Reshaping a Minibinder Against a Rhodomicrobium Protein

The target is a Rap1a immunity protein domain-containing protein from Rhodomicrobium. The starting design is a 69-residue helical minibinder that has no dependable modelled position on it. Every structure and effect described here is computed, and none comes from a binding experiment.

Target sequence: MSRAVRRWIAAVLAIFWLAMTGAVQADDGYTAADMLADCKPILRLAKPGSNPDELELEDTFATGNCWGAFLTVQQLLITRLETDRDPLLQVCVPEGVSLLHLIQIFDRFARLNPARQTEPFTTVAMAALRSGFPCSGK

Starting design: SREARKLLIELQMITVMLIVILLKEDGESPRDLAAKLDFMYRQTTANANDEEREIADEIREEARRIIRQ

Backbone model:
Amino acid sequence: MSRAVRRWIAAVLAIFWLAMTGAVQADDGYTAADMLADCKPILRLAKPGSNPDELELEDTFATGNCWGAFLTVQQLLITRLETDRDPLLQVCVPEGVSLLHLIQIFDRFARLNPARQTEPFTTVAMAALRSGFPCSGK
Amino acid sequence: SREARKLLIELQMITVMLIVILLKEDGESPRDLAAKLDFMYRQTTANANDEEREIADEIREEARRIIRQ
């Protein structure tokens, strides 16, 4: 292989390596596994017969992130159903379903589907809620 | 995802090793090759966790062996 060709190949590989360095920095997505870890303290407090309204949640980032994420998801699903004729994402959450129930459905779904725990949180959460609350009969 | 990130770092370090091989064949000195390897390794592993760093370290050591040949 000529010296000129070898130098060109090395330069192309260096450019390729630089491009990959940028992709690695940008690939810090928040996964279902990350949310499972953040939700763990809430799930450990949720014993059978526990009153969801009386849970004493820790004032930590993890607890706030988990509770806040599912609160946001719940509000978006309710709002979309009221303003849209068709259910968004094929999820139909009944009245009276607590945030704790949503978190538990997510936890169960993710544990039953461990290969999906590396997917983005929002993708897995919607799949879990669709599985738990399908819009059958509509 | 975690698994995709590990594969990407492995590919990055394999690319670094190929660059070192090509430059060694071009006659670059072992000192210059080691400096370039270390620079590219540091950039590749800047935000690496322990598992990713272990993968990168294994390939860096293979590249070091090639430099010394």

Each design is made from the current lead, the best so far, and compared with it. Residues belong to the binder unless identified as the target's.

Problem: What happens with leucine in place of Val16 and lysine in place of Met17, both in the first helix?

Solution: The prediction hardly moves. Neither version settles into a clear pose, so there are no contacts to compare, and the starting design stays.

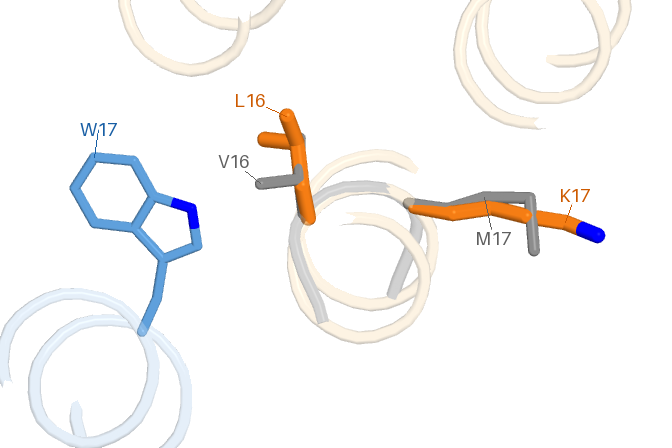
Leu16 and Lys17 with target Trp17, the old binder overlaid on the new pose; old side chains are gray, new ones orange and target residues blue. Dashes in these pictures mark polar contacts in a single prediction; the discussion ignores those that don't recur across predictions.

Problem: What about phenylalanine in place of Ile19 in the first helix, and leucine in place of Met40 in the second?

Solution: Again there is little predicted change. Both positions stay hydrophobic, and the binder's placement stays uncertain.

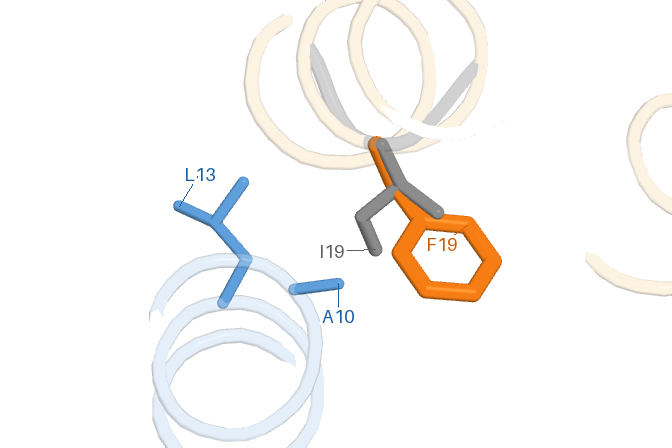
Phe19 with target Ala10 and Leu13, the old binder overlaid on the new pose.

Problem: How does methionine fare in place of both Thr15 and Thr44, one in each of those helices?

Solution: It brings a predicted loss. Two small polar side chains become longer and greasier, but without a reliable pose, contacts cannot explain the result.

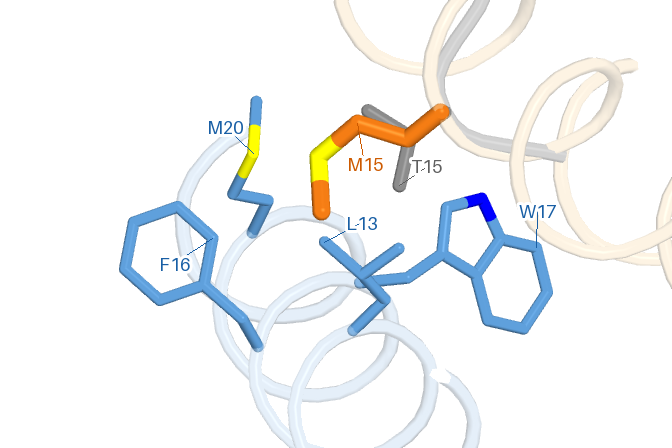
Met15 with target Leu13, Phe16, Trp17 and Met20, the old binder overlaid.

Problem: What follows from tyrosine in place of Thr15 and lysine in place of Ile19?

Solution: A predicted loss follows. The first helix acquires a ring and a positive charge one turn apart, and still has no trustworthy contacts to interpret.

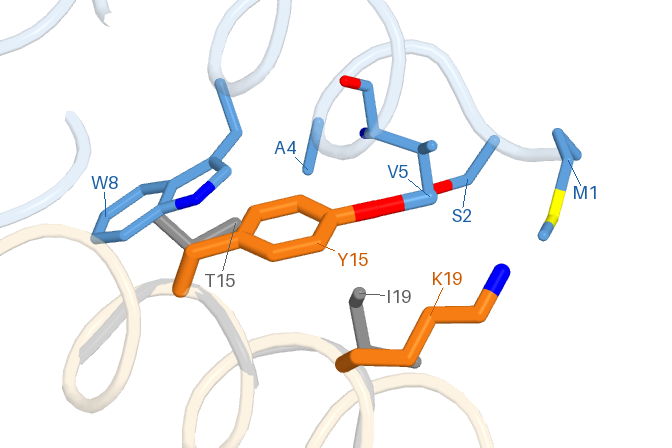
Tyr15 and Lys19 with target Met1, Val5 and Trp8, the old binder overlaid.

Problem: What comes of tyrosine in place of Ser1, at the chain's start, and tryptophan in place of Leu22, in the first helix?

Solution: This too is a predicted loss. The extra aromatic bulk leaves the pose unresolved, so the cause is unclear.

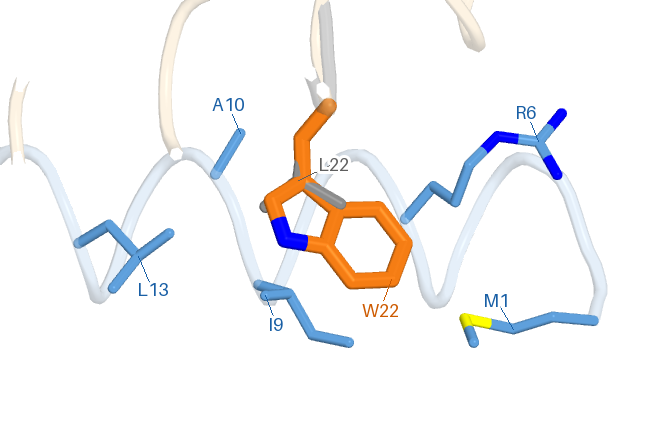
Trp22 with target Arg6, Ile9, Ala10 and Leu13, the old binder overlaid.

Problem: What does isoleucine in place of Lys36 do in the second helix?

Solution: It produces a large predicted gain and becomes the current lead. The binder now has a defined pose, with Ile36 against target Leu71 and both helices engaged. This mutation comes alone, so it earns the credit. Burying lysine's charge beside a leucine is probably costly, whereas isoleucine offers a matching nonpolar surface.

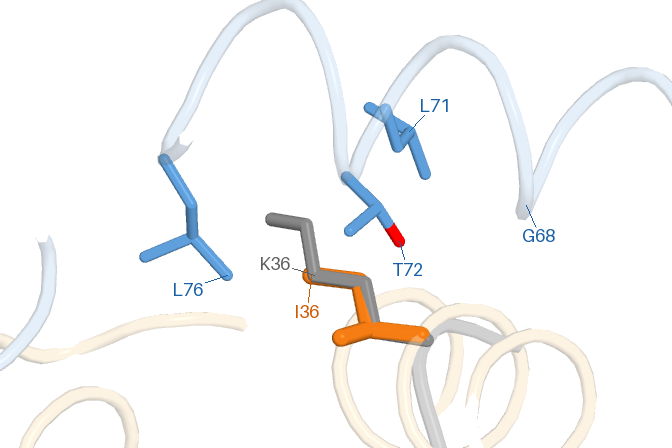
Ile36 with target Gly68, Leu71, Thr72 and Leu76, the old binder overlaid.

Problem: What happens with glutamine in place of Ile36 and lysine in place of Phe39, a turn further along?

Solution: The predicted loss is large, and the defined pose disappears. In the current lead, Ile36 meets target Leu71, while Phe39 nestles among target Met35, Gly68, Ala69, Thr72 and Phe121. Polar side chains likely suit this largely nonpolar patch poorly, though the two effects cannot be separated.

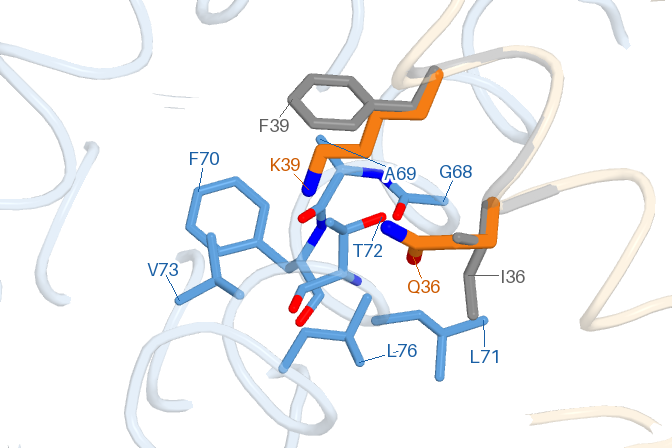
Gln36 and Lys39 with target Gly68, Ala69, Leu71 and Thr72, the variant overlaid on the earlier pose.

Problem: How about isoleucine in place of Val16 and glycine in place of Met40?

Solution: The pair gives a large predicted loss. Val16 and Met40 both rest on target Trp17 in the current lead, and Met40 also reaches target Thr72, but the variant has no clear placement. Glycine removes a packing side chain and may loosen the helix, while the larger isoleucine could add crowding.

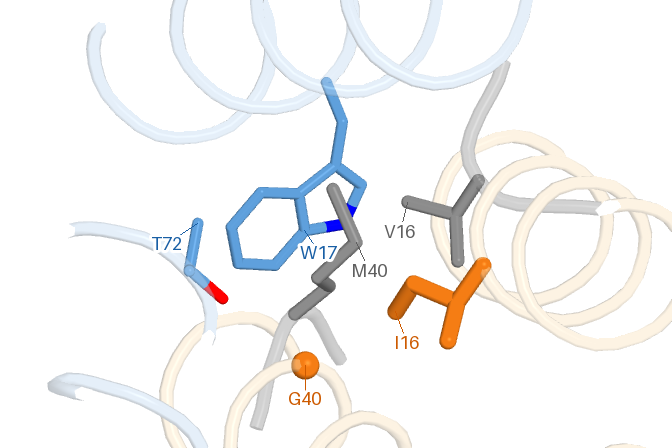
Ile16 and Gly40 with target Trp17 and Thr72.

Problem: What results from phenylalanine in place of Glu28, in the connecting loop, and valine in place of Asp38, in the second helix?

Solution: A predicted gain carries both into the current lead. Glu28 only grazes target Gln75, whereas Phe28 lies against target Gln75 and Arg7. Asp38 has no lasting partner, whereas Val38 meets target Phe61 and Asn65. Elsewhere, Phe39 picks up target Trp17 and Ile19 leaves target Leu76. Trading two little-used acids for packing surface plausibly helps, in unknown proportions.

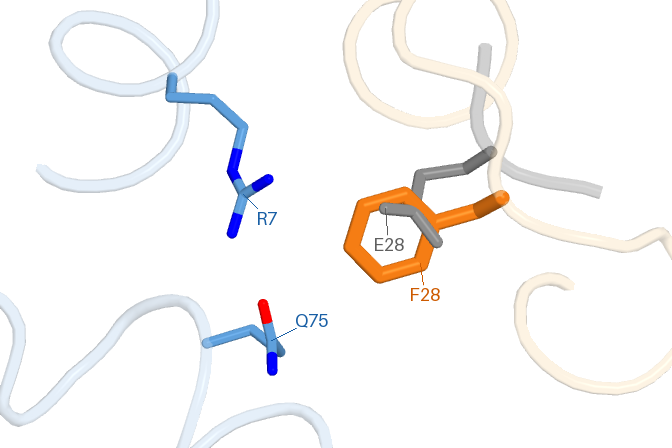
Phe28 with target Arg7 and Gln75.

Problem: How does the second helix take phenylalanine in place of Met40 and tyrosine in place of Gln43?

Solution: The outcome is a predicted loss. Phe40 keeps methionine's partners, target Trp17 and Thr72. Tyr43 gives up glutamine's hydrogen bonds to target Gln25 and forms others with target Thr122, while Asp26 loses its packing against target Arg7. The rings may shift the fit, so new contacts need not mean a better design.

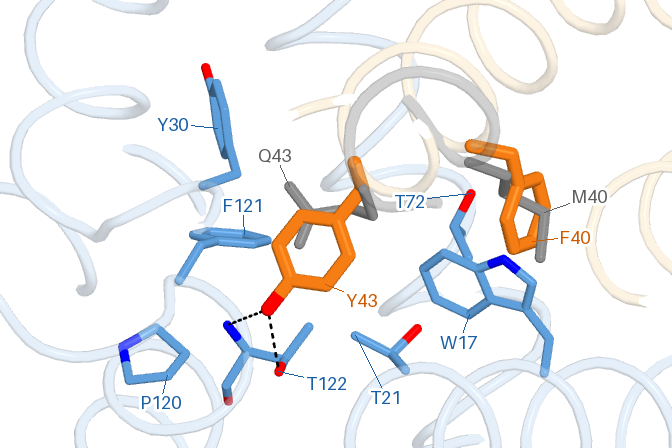
Phe40 and Tyr43 with target Trp17, Tyr30, Thr72 and Thr122.

Problem: What about histidine in place of Gln12 and alanine in place of Val16, along the first helix?

Solution: This design makes a predicted gain and becomes the current lead. His12 keeps glutamine's hydrogen bond to target Thr21, adds hydrogen bonding to target Trp17, and extends its packing to target Thr21 and Val24. Ala16 only brushes target Trp17, which Thr15 now lies against, though Thr44 loses its hydrogen bond there. Histidine's polar ring may fit better, or alanine may give the tryptophan room.

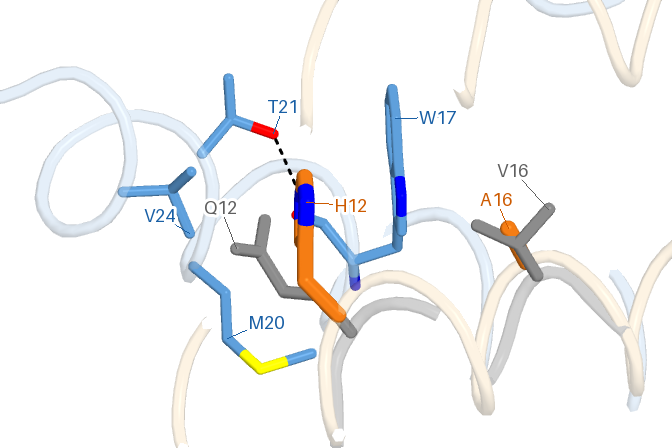
His12 and Ala16 with target Trp17, Met20, Thr21 and Val24.

Problem: What happens at that helix's end with threonine in place of Glu25 and leucine in place of Asp26?

Solution: The prediction is about level, and neither is kept. Asp26's salt bridges to target Arg3, Arg6 and Arg7 vanish, but Leu26 packs along those arginines and Thr25 hydrogen-bonds to target Arg6. Arginine has a hydrocarbon stem as well as a charged tip, so one kind of contact may substitute for another.

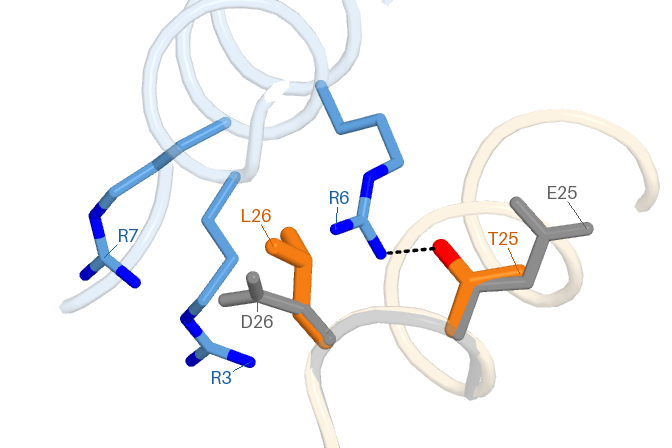
Thr25 and Leu26 with target Arg3, Arg6 and Arg7.

Problem: What follows from phenylalanine in place of Leu23 in the first helix, and glutamate in place of Ala46 in the second?

Solution: A large predicted loss results. Ala46 fits against target Gln25, Gly29 and Tyr30; Glu46 loses the first of these and brings its negative charge near target Asp34. Position 23 swaps target Leu76 for target Ala10 and Gln75. Charge repulsion is a likely contributor, though the bulkier ring may also matter.

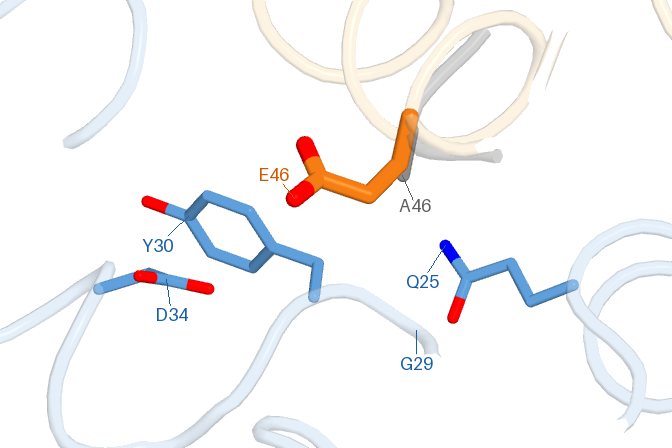
Glu46 with target Gln25, Gly29, Tyr30 and Asp34.

Problem: What comes of glutamine in place of His12 and glutamate in place of Asp26?

Solution: Little changes in the prediction, so the current lead stands. Gln12 still hydrogen-bonds to target Trp17 and Thr21, and Glu26 retains salt bridges to target Arg6 and Arg7. Histidine thus looks replaceable, hinting that Ala16 matters to the earlier gain, although no design tests it alone.

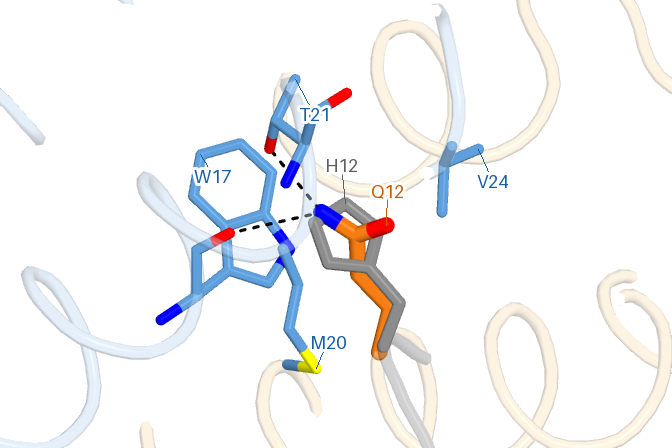
Gln12 with target Trp17, Met20, Thr21 and Val24.

Problem: How about aspartate in place of Glu25 and glutamate in place of Phe28?

Solution: It is roughly a predicted tie, and neither carries forward. Position 25 still touches target Arg6, while Glu28 exchanges the ring's packing for a salt bridge with target Arg7. That bridge may compensate, or Val38 may be the more useful half of the earlier pair.

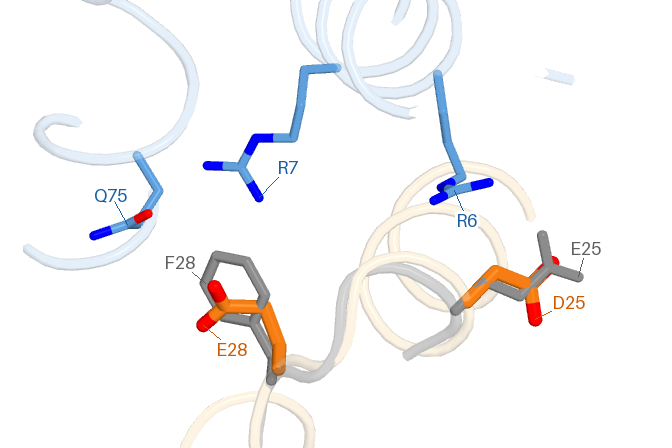
Asp25 and Glu28 with target Arg6, Arg7 and Gln75.

Problem: What happens with leucine in place of Ile36 and glycine in place of Met40?

Solution: The design suffers a large predicted loss. Leu36 keeps target Leu71 and adds target Thr72, but Gly40 scarcely reaches target Trp17, methionine's partner. Both designs containing Gly40 fall sharply, making glycine the likelier cause without clearing leucine.

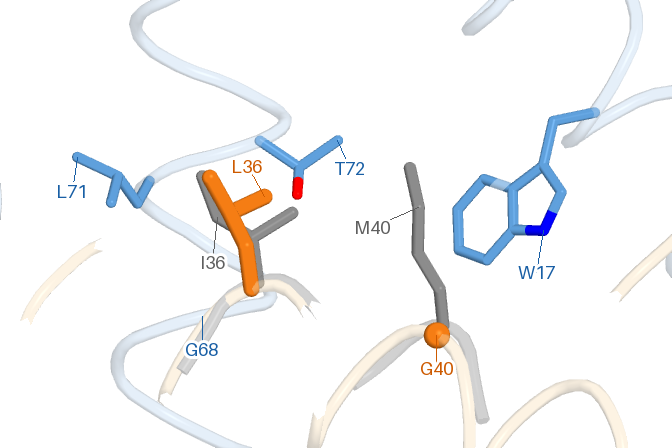
Leu36 and Gly40 with target Trp17, Gly68, Leu71 and Thr72.

Problem: What does aspartate in place of Gln43 do?

Solution: On its own, it causes a predicted loss. Asp43 keeps hydrogen bonds to target Gln25 and adds one to target Thr21, but no longer packs against target Tyr30. Ala46 also slips off target Gln25. The longer, neutral glutamine probably fills this space better and costs less to bury.

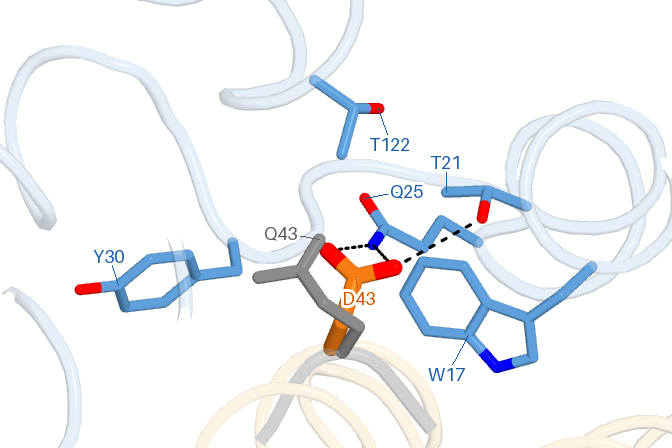
Asp43 with target Trp17, Thr21, Gln25 and Tyr30.

The best design overall carries His12, Ala16, Phe28, Ile36 and Val38. It shows a large predicted gain over the start, with a confidently modelled interface.

Final design: SREARKLLIELHMITAMLIVILLKEDGFSPRDLAAILVFMYRQTTANANDEEREIADEIREEARRIIRQ

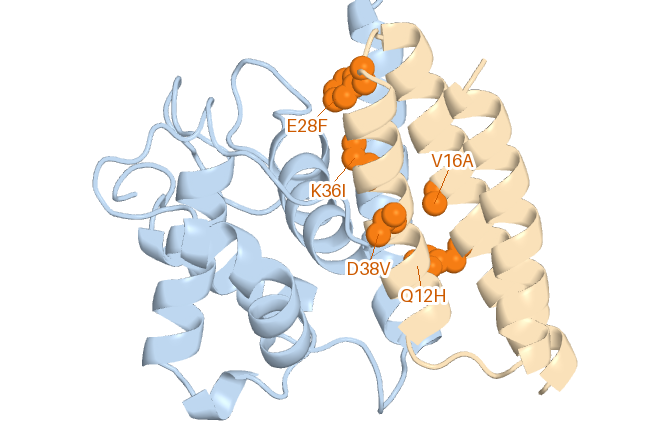
The final complex, with the target pale blue, the binder pale orange and side chains that differ from the start as orange spheres.

The predictions favor a hydrophobic face on the second helix. Ile36 against target Leu71 has the clearest support. Alongside it are Val38 against target Phe61, Phe39 in the patch around target Met35 and Phe121, and Met40 on target Trp17. Further along, they favor neutral Gln43, which both packs and hydrogen-bonds, and a small residue at 46.

On the first helix, they favor histidine or glutamine at 12 to hydrogen-bond with target Thr21, probably helped by a small side chain at 16. Positions 26 and 28, facing the target's arginines, appear to accept either acidic or hydrophobic residues.

The predictions argue directly against lysine at 36 and aspartate at 43. On the less certain evidence of paired mutations, they also discourage polar residues at 36 and 39, glycine at 40, aromatic rings at 40 and 43 together, and a negative charge at 46 beside target Asp34.